Q: What is the target, and where is its site?

A: It is an archaeal S-adenosylmethionine decarboxylase, an enzyme of polyamine synthesis. The site covers one face of a helix and the largely hydrophobic loop after it. Every structure and outcome here is computed, with no binding measured.

Q: The target sequence is MYFQTVILYCQVNEIPTPQEAESLLLQISERLSLIAIAPPEVFIYPHPERAYLIILPIGQSHLSFETWPETRTIRILIDSCKEIDVSILKEEIVKYFSTQTLKIEEMVTRWP

The starting binder, a nanobody numbered sequentially along its chain, is EVQLVESGGGLVQAGGSLRLSCVASGIIVSGVIMAWYRQPPGNERDWVATIQSDGTLYADSVKGRFTVSRDNAKNTLYLQMNSLEPEDTATYYCWDITNKIWGQGTLVTVSS

Modelled complex:
């Protein structure tokens, strides 16, 4: 069984609204051929104020989008049973945020 | 204003076929992520299928029996249901995942 986890950290000039982040997550999932099975769901954190988590269920796992307003940081996690083209993810983020301050970590595991 | 209207439900004997339609207004069905869900009587809503620009995905319980498609000229989403089983009895909903819009549903009853 193939499993891949991709985590992207990005420092941005302005944290997107939850609605903007939902649209971006759907766009990313579509570009990666990860098929959504339900709409994204937004959870507002009690602190720091205006921090949020978005979860997007896909056919074989999920994507998430988290924000840290105090450091203008976003974190995107993609968990998948299908191969993820990380260059597409990077392209979408660099294009959307006009940023070069990012870090991508990737784990691939075959189980058993 | 976005509106989704399902039709084509009804009573059918096991082994039979039905085609459900979902007519959209206020959106272009090819420009959004569309899905079919169903809610069996007394049970939770279940995902059935998703269609997006570059792919489709089906729940295992319907794979090989159901086909989702679009007619862009009519702005309509279809669900072709073949080899129907009593367990397929449910209210079927089309869903615009992108804009989080449900239709009102159409009832399908499969008798043994």
């Amino acid at each position: 069984m193939y499993f891949q986890t991709v985590i992207l950290y990005c420092q941005v000039n302005e944290i997107p609204t939850p609605q903007e982040a939902e649209s971006l997550l759907l766009q990313i999932s579509e570009r990666l051929s990860l098929i959504a099975i339900a709409p994204p769901e937004v959870f507002i954190y009690p602190h720091p104020e205006r921090a949020y988590l978005i979860i997007l269920p896909i056919g074989q796992s999920h994507l998430s989008f988290e924000t840290w307003p105090e450091t203008r940081t976003i974190r995107i996690l993609i968990d998948s049973c299908k191969e993820i083209d990380v260059s597409i993810l990077k392209e979408e983020i660099v294009k959307y945020f006009s940023t070069q301050t990012l870090k991508i970590e990737e784990m691939v595991t075959r189980w058993p | 204003e976005v509106q989704l209207v399902e039709s084509g439900g009804g009573l059918v004997q096991a082994g039979g076929s039905l085609r459900l339609s979902c007519v959209a207004s206020g959106i272009i069905v090819s420009g959004v992520i569309m899905a079919w869900y169903r809610q069996p009587p007394g049970n939770e809503r279940d995902w059935v299928a998703t269609i997006q620009s570059d792919g489709t995905l089906y729940a295992d319980s319907v794979k090989g029996r159901f086909t989702v498609s679009r007619d862009n000229a009519k702005n309509t989403l279809y669900l072709q249901m073949n080899s129907l089983e009593p367990e397929d009895t449910a209210t079927y909903y089309c869903w615009d995942i992108t804009n989080k819009i449900w239709g009102q549903g159409t009832l399908v009853t499969v008798s043994s």

How do they meet?

A: The binder's CDR2 lies by target Glu30 to Ala36, and its CDR3 covers Ala36 to Pro40 and reaches Glu22. Binder framework residues Tyr37 and Trp47 meet target Ile37.

Q: Round one changes the binder with T50K and I97P. What do those positions touch, and what happens?

A: Thr50 rests on target Ile35 and hydrogen-bonds to the Ala36 backbone, while Ile97 lies along target Ala36 to Pro39. The modelled interaction gets weaker, with no reliable placement, so the start remains the current lead. Lysine may be too long, or proline may distort CDR3.

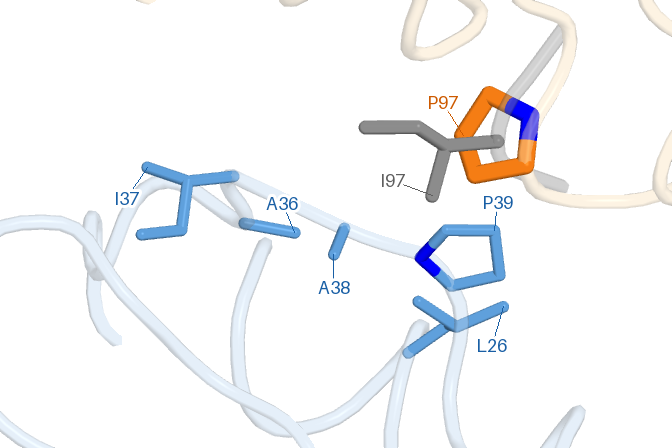
I97P is overlaid on the earlier pose near target Leu26 and Ala36 to Pro39, with the old side chain gray, the new one orange and target residues blue. These views use one predicted model apiece and draw its polar contacts as dashes; the description keeps to bonds found in a majority of the models.

Q: What about L57D with K100M?

A: Leu57 contacts target Ile35 and Gly59. Lys100 forms a salt bridge with target Glu22, leans on Pro39 and Pro40, and hydrogen-bonds to the Pro40 backbone. The pair is predicted to destabilize the complex and is dropped. The pose is uncertain, but aspartate plausibly suits a hydrophobic patch poorly, and methionine cannot form a salt bridge.

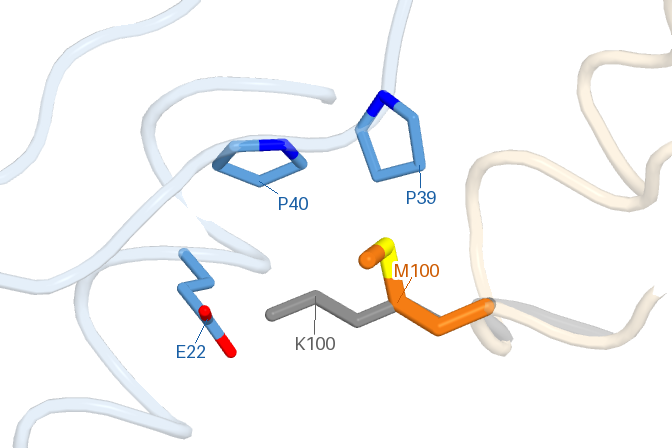
K100M is overlaid on the earlier pose near target Glu22, Pro39 and Pro40.

Q: And T98R alone?

A: Thr98 grazes Leu26 on the target helix. The modelled interaction weakens, so threonine stays. No dependable pose emerges to explain why.

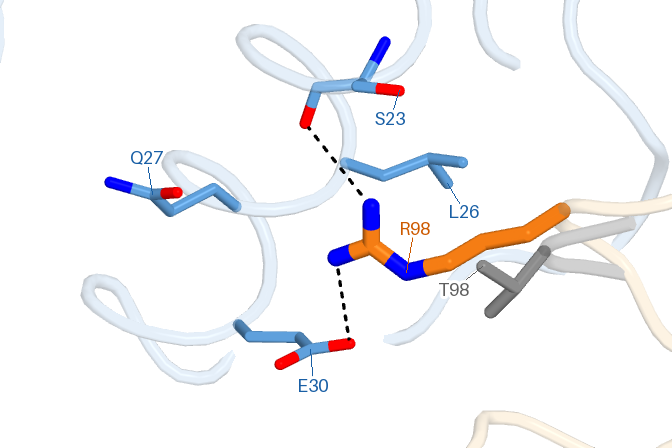
T98R is shown with target Ser23, Leu26, Gln27 and Glu30.

Q: How do Q52L and T56V fare?

A: Gln52 sits against target Ile35, which Thr56 only brushes. Together the changes are predicted to destabilize the complex, and neither is kept. The binder's position becomes unclear. Both remove hydrogen-bonding groups, which may matter beside the target's exposed backbone.

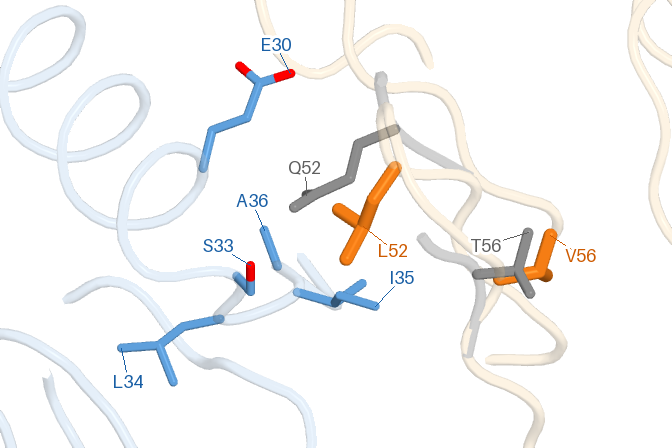
Q52L and T56V are overlaid on the earlier pose near target Glu30 and Ser33 to Ala36.

Q: Round five is G55K. What does it do?

A: Gly55 has only a faint contact with target Ile35. The modelled interaction gets stronger, making this the current lead. Lys55 lies against target Ser33, and binder Gln52 gains a hydrogen bond to the Ala36 backbone, though binder Asp54 loses its bond to Ser33. The long side chain probably reaches surface that glycine cannot.

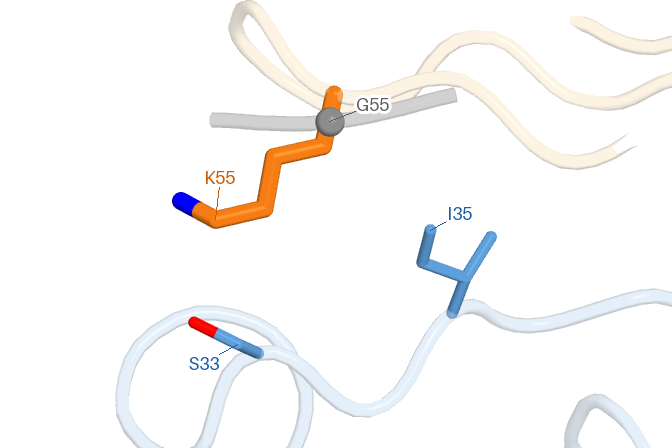
G55K is shown with target Ser33 and Ile35.

Q: What comes of T56I and T98L?

A: Thr56 and Thr98 skim target Ile35 and Leu26, respectively. The prediction is a much weaker interaction, and both threonines stay. Without a trustworthy pose the cause is unclear, but hydrophobic neighbours evidently do not guarantee that larger hydrophobic residues help.

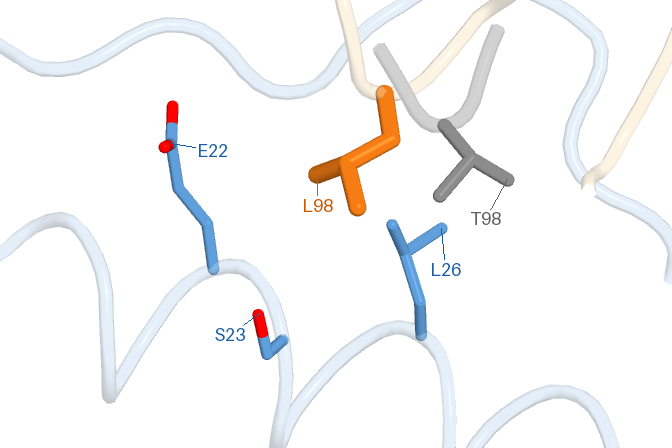
T98L is shown with target Glu22, Ser23 and Leu26.

Q: And S53G with W95V?

A: In the current lead, Ser53 just reaches target Glu30, and Trp95 presses on target Ala38 and Pro39. The pair is predicted to stabilize the complex, and both changes carry forward. Gly53 has no lasting contact, Val95 hardly meets Pro39, and binder Lys55 no longer rests on target Ser33. Contacts do not explain the gain, though less bulk may let the binder settle better.

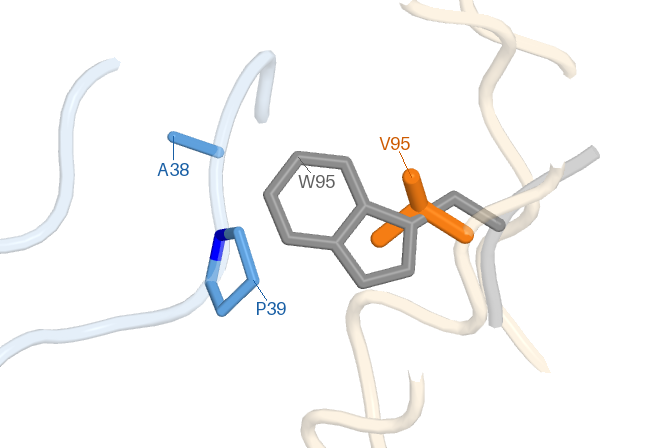
W95V is shown with target Ala38 and Pro39.

Q: What does G31R do in CDR1?

A: Gly31 has no consistent contact with the target. The modelled interaction is essentially unchanged, so the current lead stands. Arg31 also stays clear, probably in solvent, although binder Lys55 regains its contact with target Ser33.

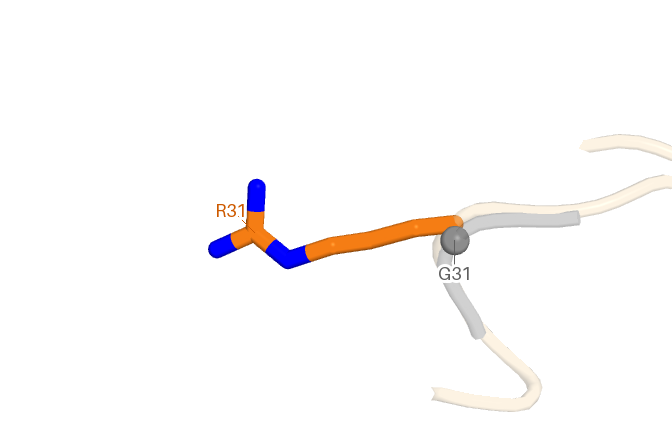
G31R is shown with no target residue near enough to draw.

Q: Round nine pairs I33A with D54G. What follows?

A: Binder Ile33 touches target Ala36, while Asp54 now has no stable partner. The modelled interaction strengthens, and this becomes the current lead. Neither new residue holds a contact, but binder Thr50 now packs against target Ala36, and Gln52 hydrogen-bonds to target Ser29 and the Leu26 backbone. Trimming one or both side chains may give these neighbours room to engage.

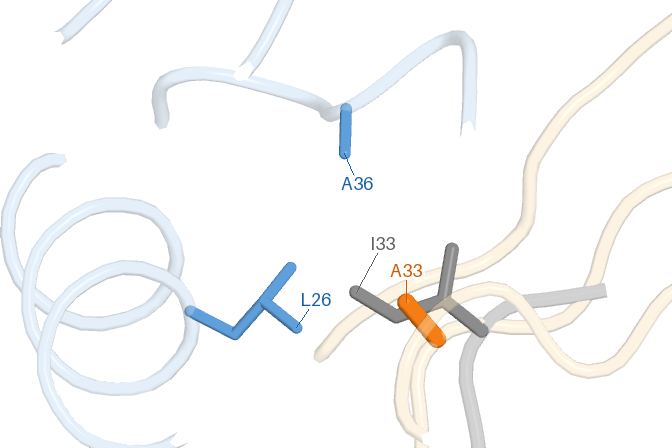
I33A is shown with target Leu26 and Ala36.

Q: What about I97V?

A: Ile97 spans target Ala36, Ile37, Ala38 and Pro39. Valine is predicted to destabilize the complex, so isoleucine stays. Val97 only skims target Leu26, Ala36 and Ala38 to Pro40. Being one carbon smaller, it probably leaves this hydrophobic space underfilled.

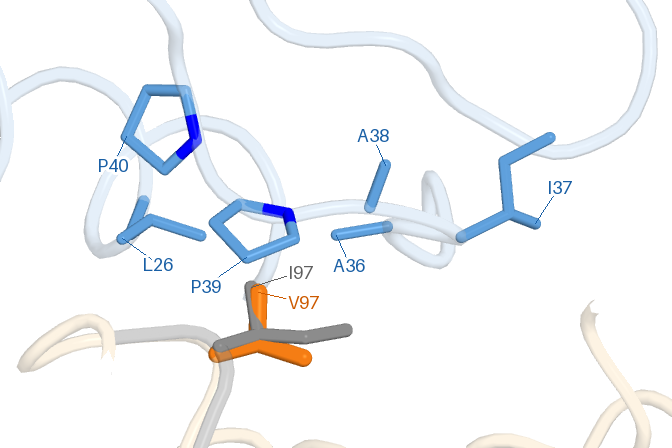
I97V is shown with target Leu26 and Ala36 to Pro40.

Q: How does G53R with L57I turn out?

A: Gly53 sits at the edge of contact with target Glu30, and Leu57 rests on target Ile35. The modelled interaction gets far weaker, and the pair is discarded. Arg53 forms a salt bridge with Glu30, Ile57 still meets Ile35, and binder Val95 closes on target Pro39. However, binder Thr50 loses its packing on Ala36, and Gln52 its bonds to Leu26 and Ser29. Either change may shift CDR2 at a cost the salt bridge cannot repay.

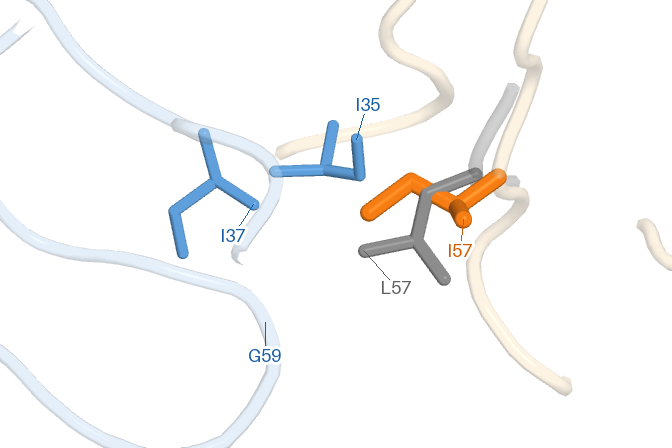
L57I is shown with target Ile35, Ile37 and Gly59.

Q: And V95W by itself?

A: Val95 makes only glancing contact with target Pro39. Restoring tryptophan is predicted to destabilize the complex greatly, so valine stays. Trp95 does pack against Pro39, so contacts alone miss the reason. Its large ring may keep the rest of the interface from seating well.

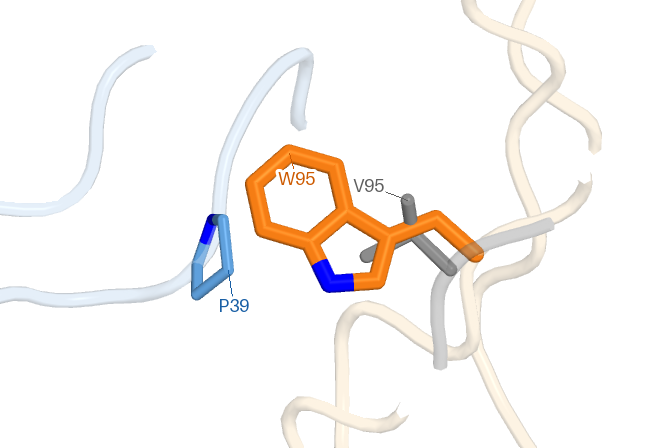
V95W is shown with target Pro39.

Q: What happens with I97G?

A: Ile97 covers the target loop from Ala36 to Pro39. The modelled interaction weakens sharply, and the change is rejected. No convincing pose remains, likely because glycine removes the hydrophobic packing and loosens CDR3.

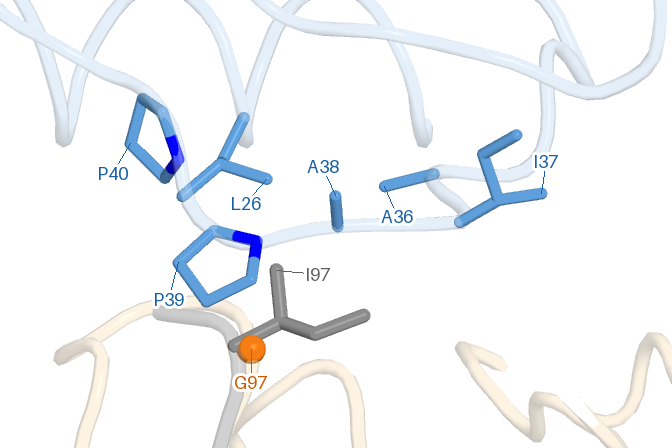
I97G is overlaid on the earlier pose near target Leu26 and Ala36 to Pro40.

Q: What of T50M with I97F?

A: Thr50 contacts target Ile35 and Ala36 and bonds to the Ala36 backbone, while Ile97 lines the same loop. A large destabilization is predicted, leaving the current lead in place. The arrangement is unresolved. Methionine lacks threonine's hydroxyl and phenylalanine may be too bulky, but their effects cannot be separated.

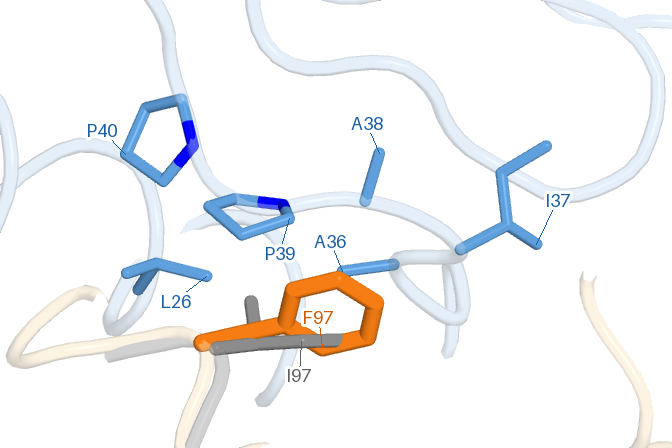
I97F is overlaid on the earlier pose near target Leu26 and Ala36 to Pro40.

Q: Round fifteen combines A33I and V95W. How does that go?

A: Binder Ala33 has no regular contact, and Val95 brushes target Pro39. The modelled interaction becomes much weaker, and neither change is kept. Ile33 regains target Ala36, and Trp95 covers Ala38 and Pro39. Binder Gln52 gains a bond to the target's Leu34 backbone but loses its Leu26 bond and Glu30 contact, and Thr50 loses its packing on Ala36. Bulk may displace CDR2, though tryptophan alone already carries a large predicted penalty.

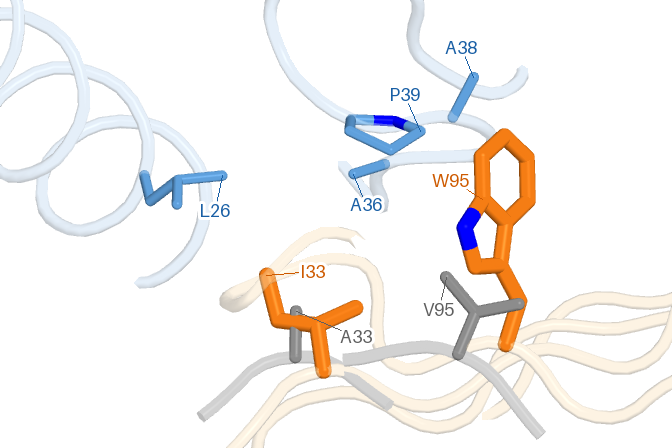
V95W and A33I are shown with target Leu26, Ala36, Ala38 and Pro39.

Q: And L57G with T98R?

A: Leu57 rests on target Ile35, and Thr98 now sits against target Leu26. These changes are predicted to destabilize the complex and are left behind. Arg98 keeps Leu26 and hydrogen-bonds to target Ser23, but Gly57 scarcely reaches Ile35. Binder Thr50, Gln52 and Ile97 lose packing on target Ala36, Glu30 and Ile37, respectively. The added bond apparently cannot offset the looser fit.

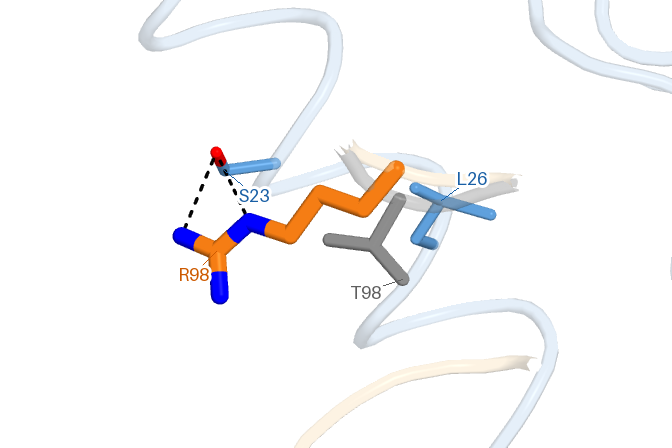
T98R is shown with target Ser23 and Leu26.

Q: Which design is best overall?

A: The lead from round nine, carrying I33A, S53G, D54G, G55K and W95V. Its modelled interaction is far stronger than the start's, with moderate confidence in the interface.

Its sequence is EVQLVESGGGLVQAGGSLRLSCVASGIIVSGVAMAWYRQPPGNERDWVATIQGGKTLYADSVKGRFTVSRDNAKNTLYLQMNSLEPEDTATYYCVDITNKIWGQGTLVTVSS

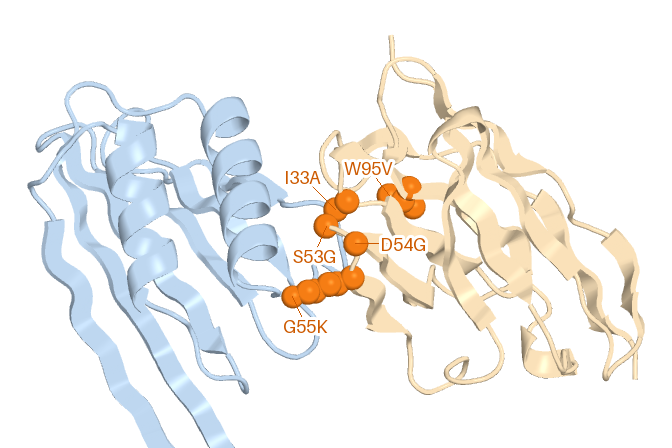
The final complex shows the target in pale blue and the binder in pale orange, with side chains that differ from the start as orange spheres.

Q: What does this target want from a binder?

A: The predictions favor closely fitted hydrophobic cover for the target's Ile35 to Pro40 loop. Binder Ile97 is central, with smaller side chains faring worse, while Leu57 covers target Ile35, Trp47 covers Ile37, and Trp102 covers Pro39.

Polar groups complete the modelled interface. Binder Tyr37 and Thr50 bond to the loop's backbone, Gln52 bonds to both helix and loop, Lys55 meets target Ser33, and Lys100 pairs with target Glu22. Tyr37, Trp47 and Trp102 are never varied, and Thr50, Gln52, Leu57 and Lys100 change only in pairs, so their individual importance is less certain.

The predictions also favor small side chains at binder positions 33, 53, 54 and 95, with the clearest evidence at 95, and threonine at 56 and 98. They argue against tryptophan at 95, arginine at 98, and adding bulk for a new contact at the expense of the fit around Thr50 and Gln52.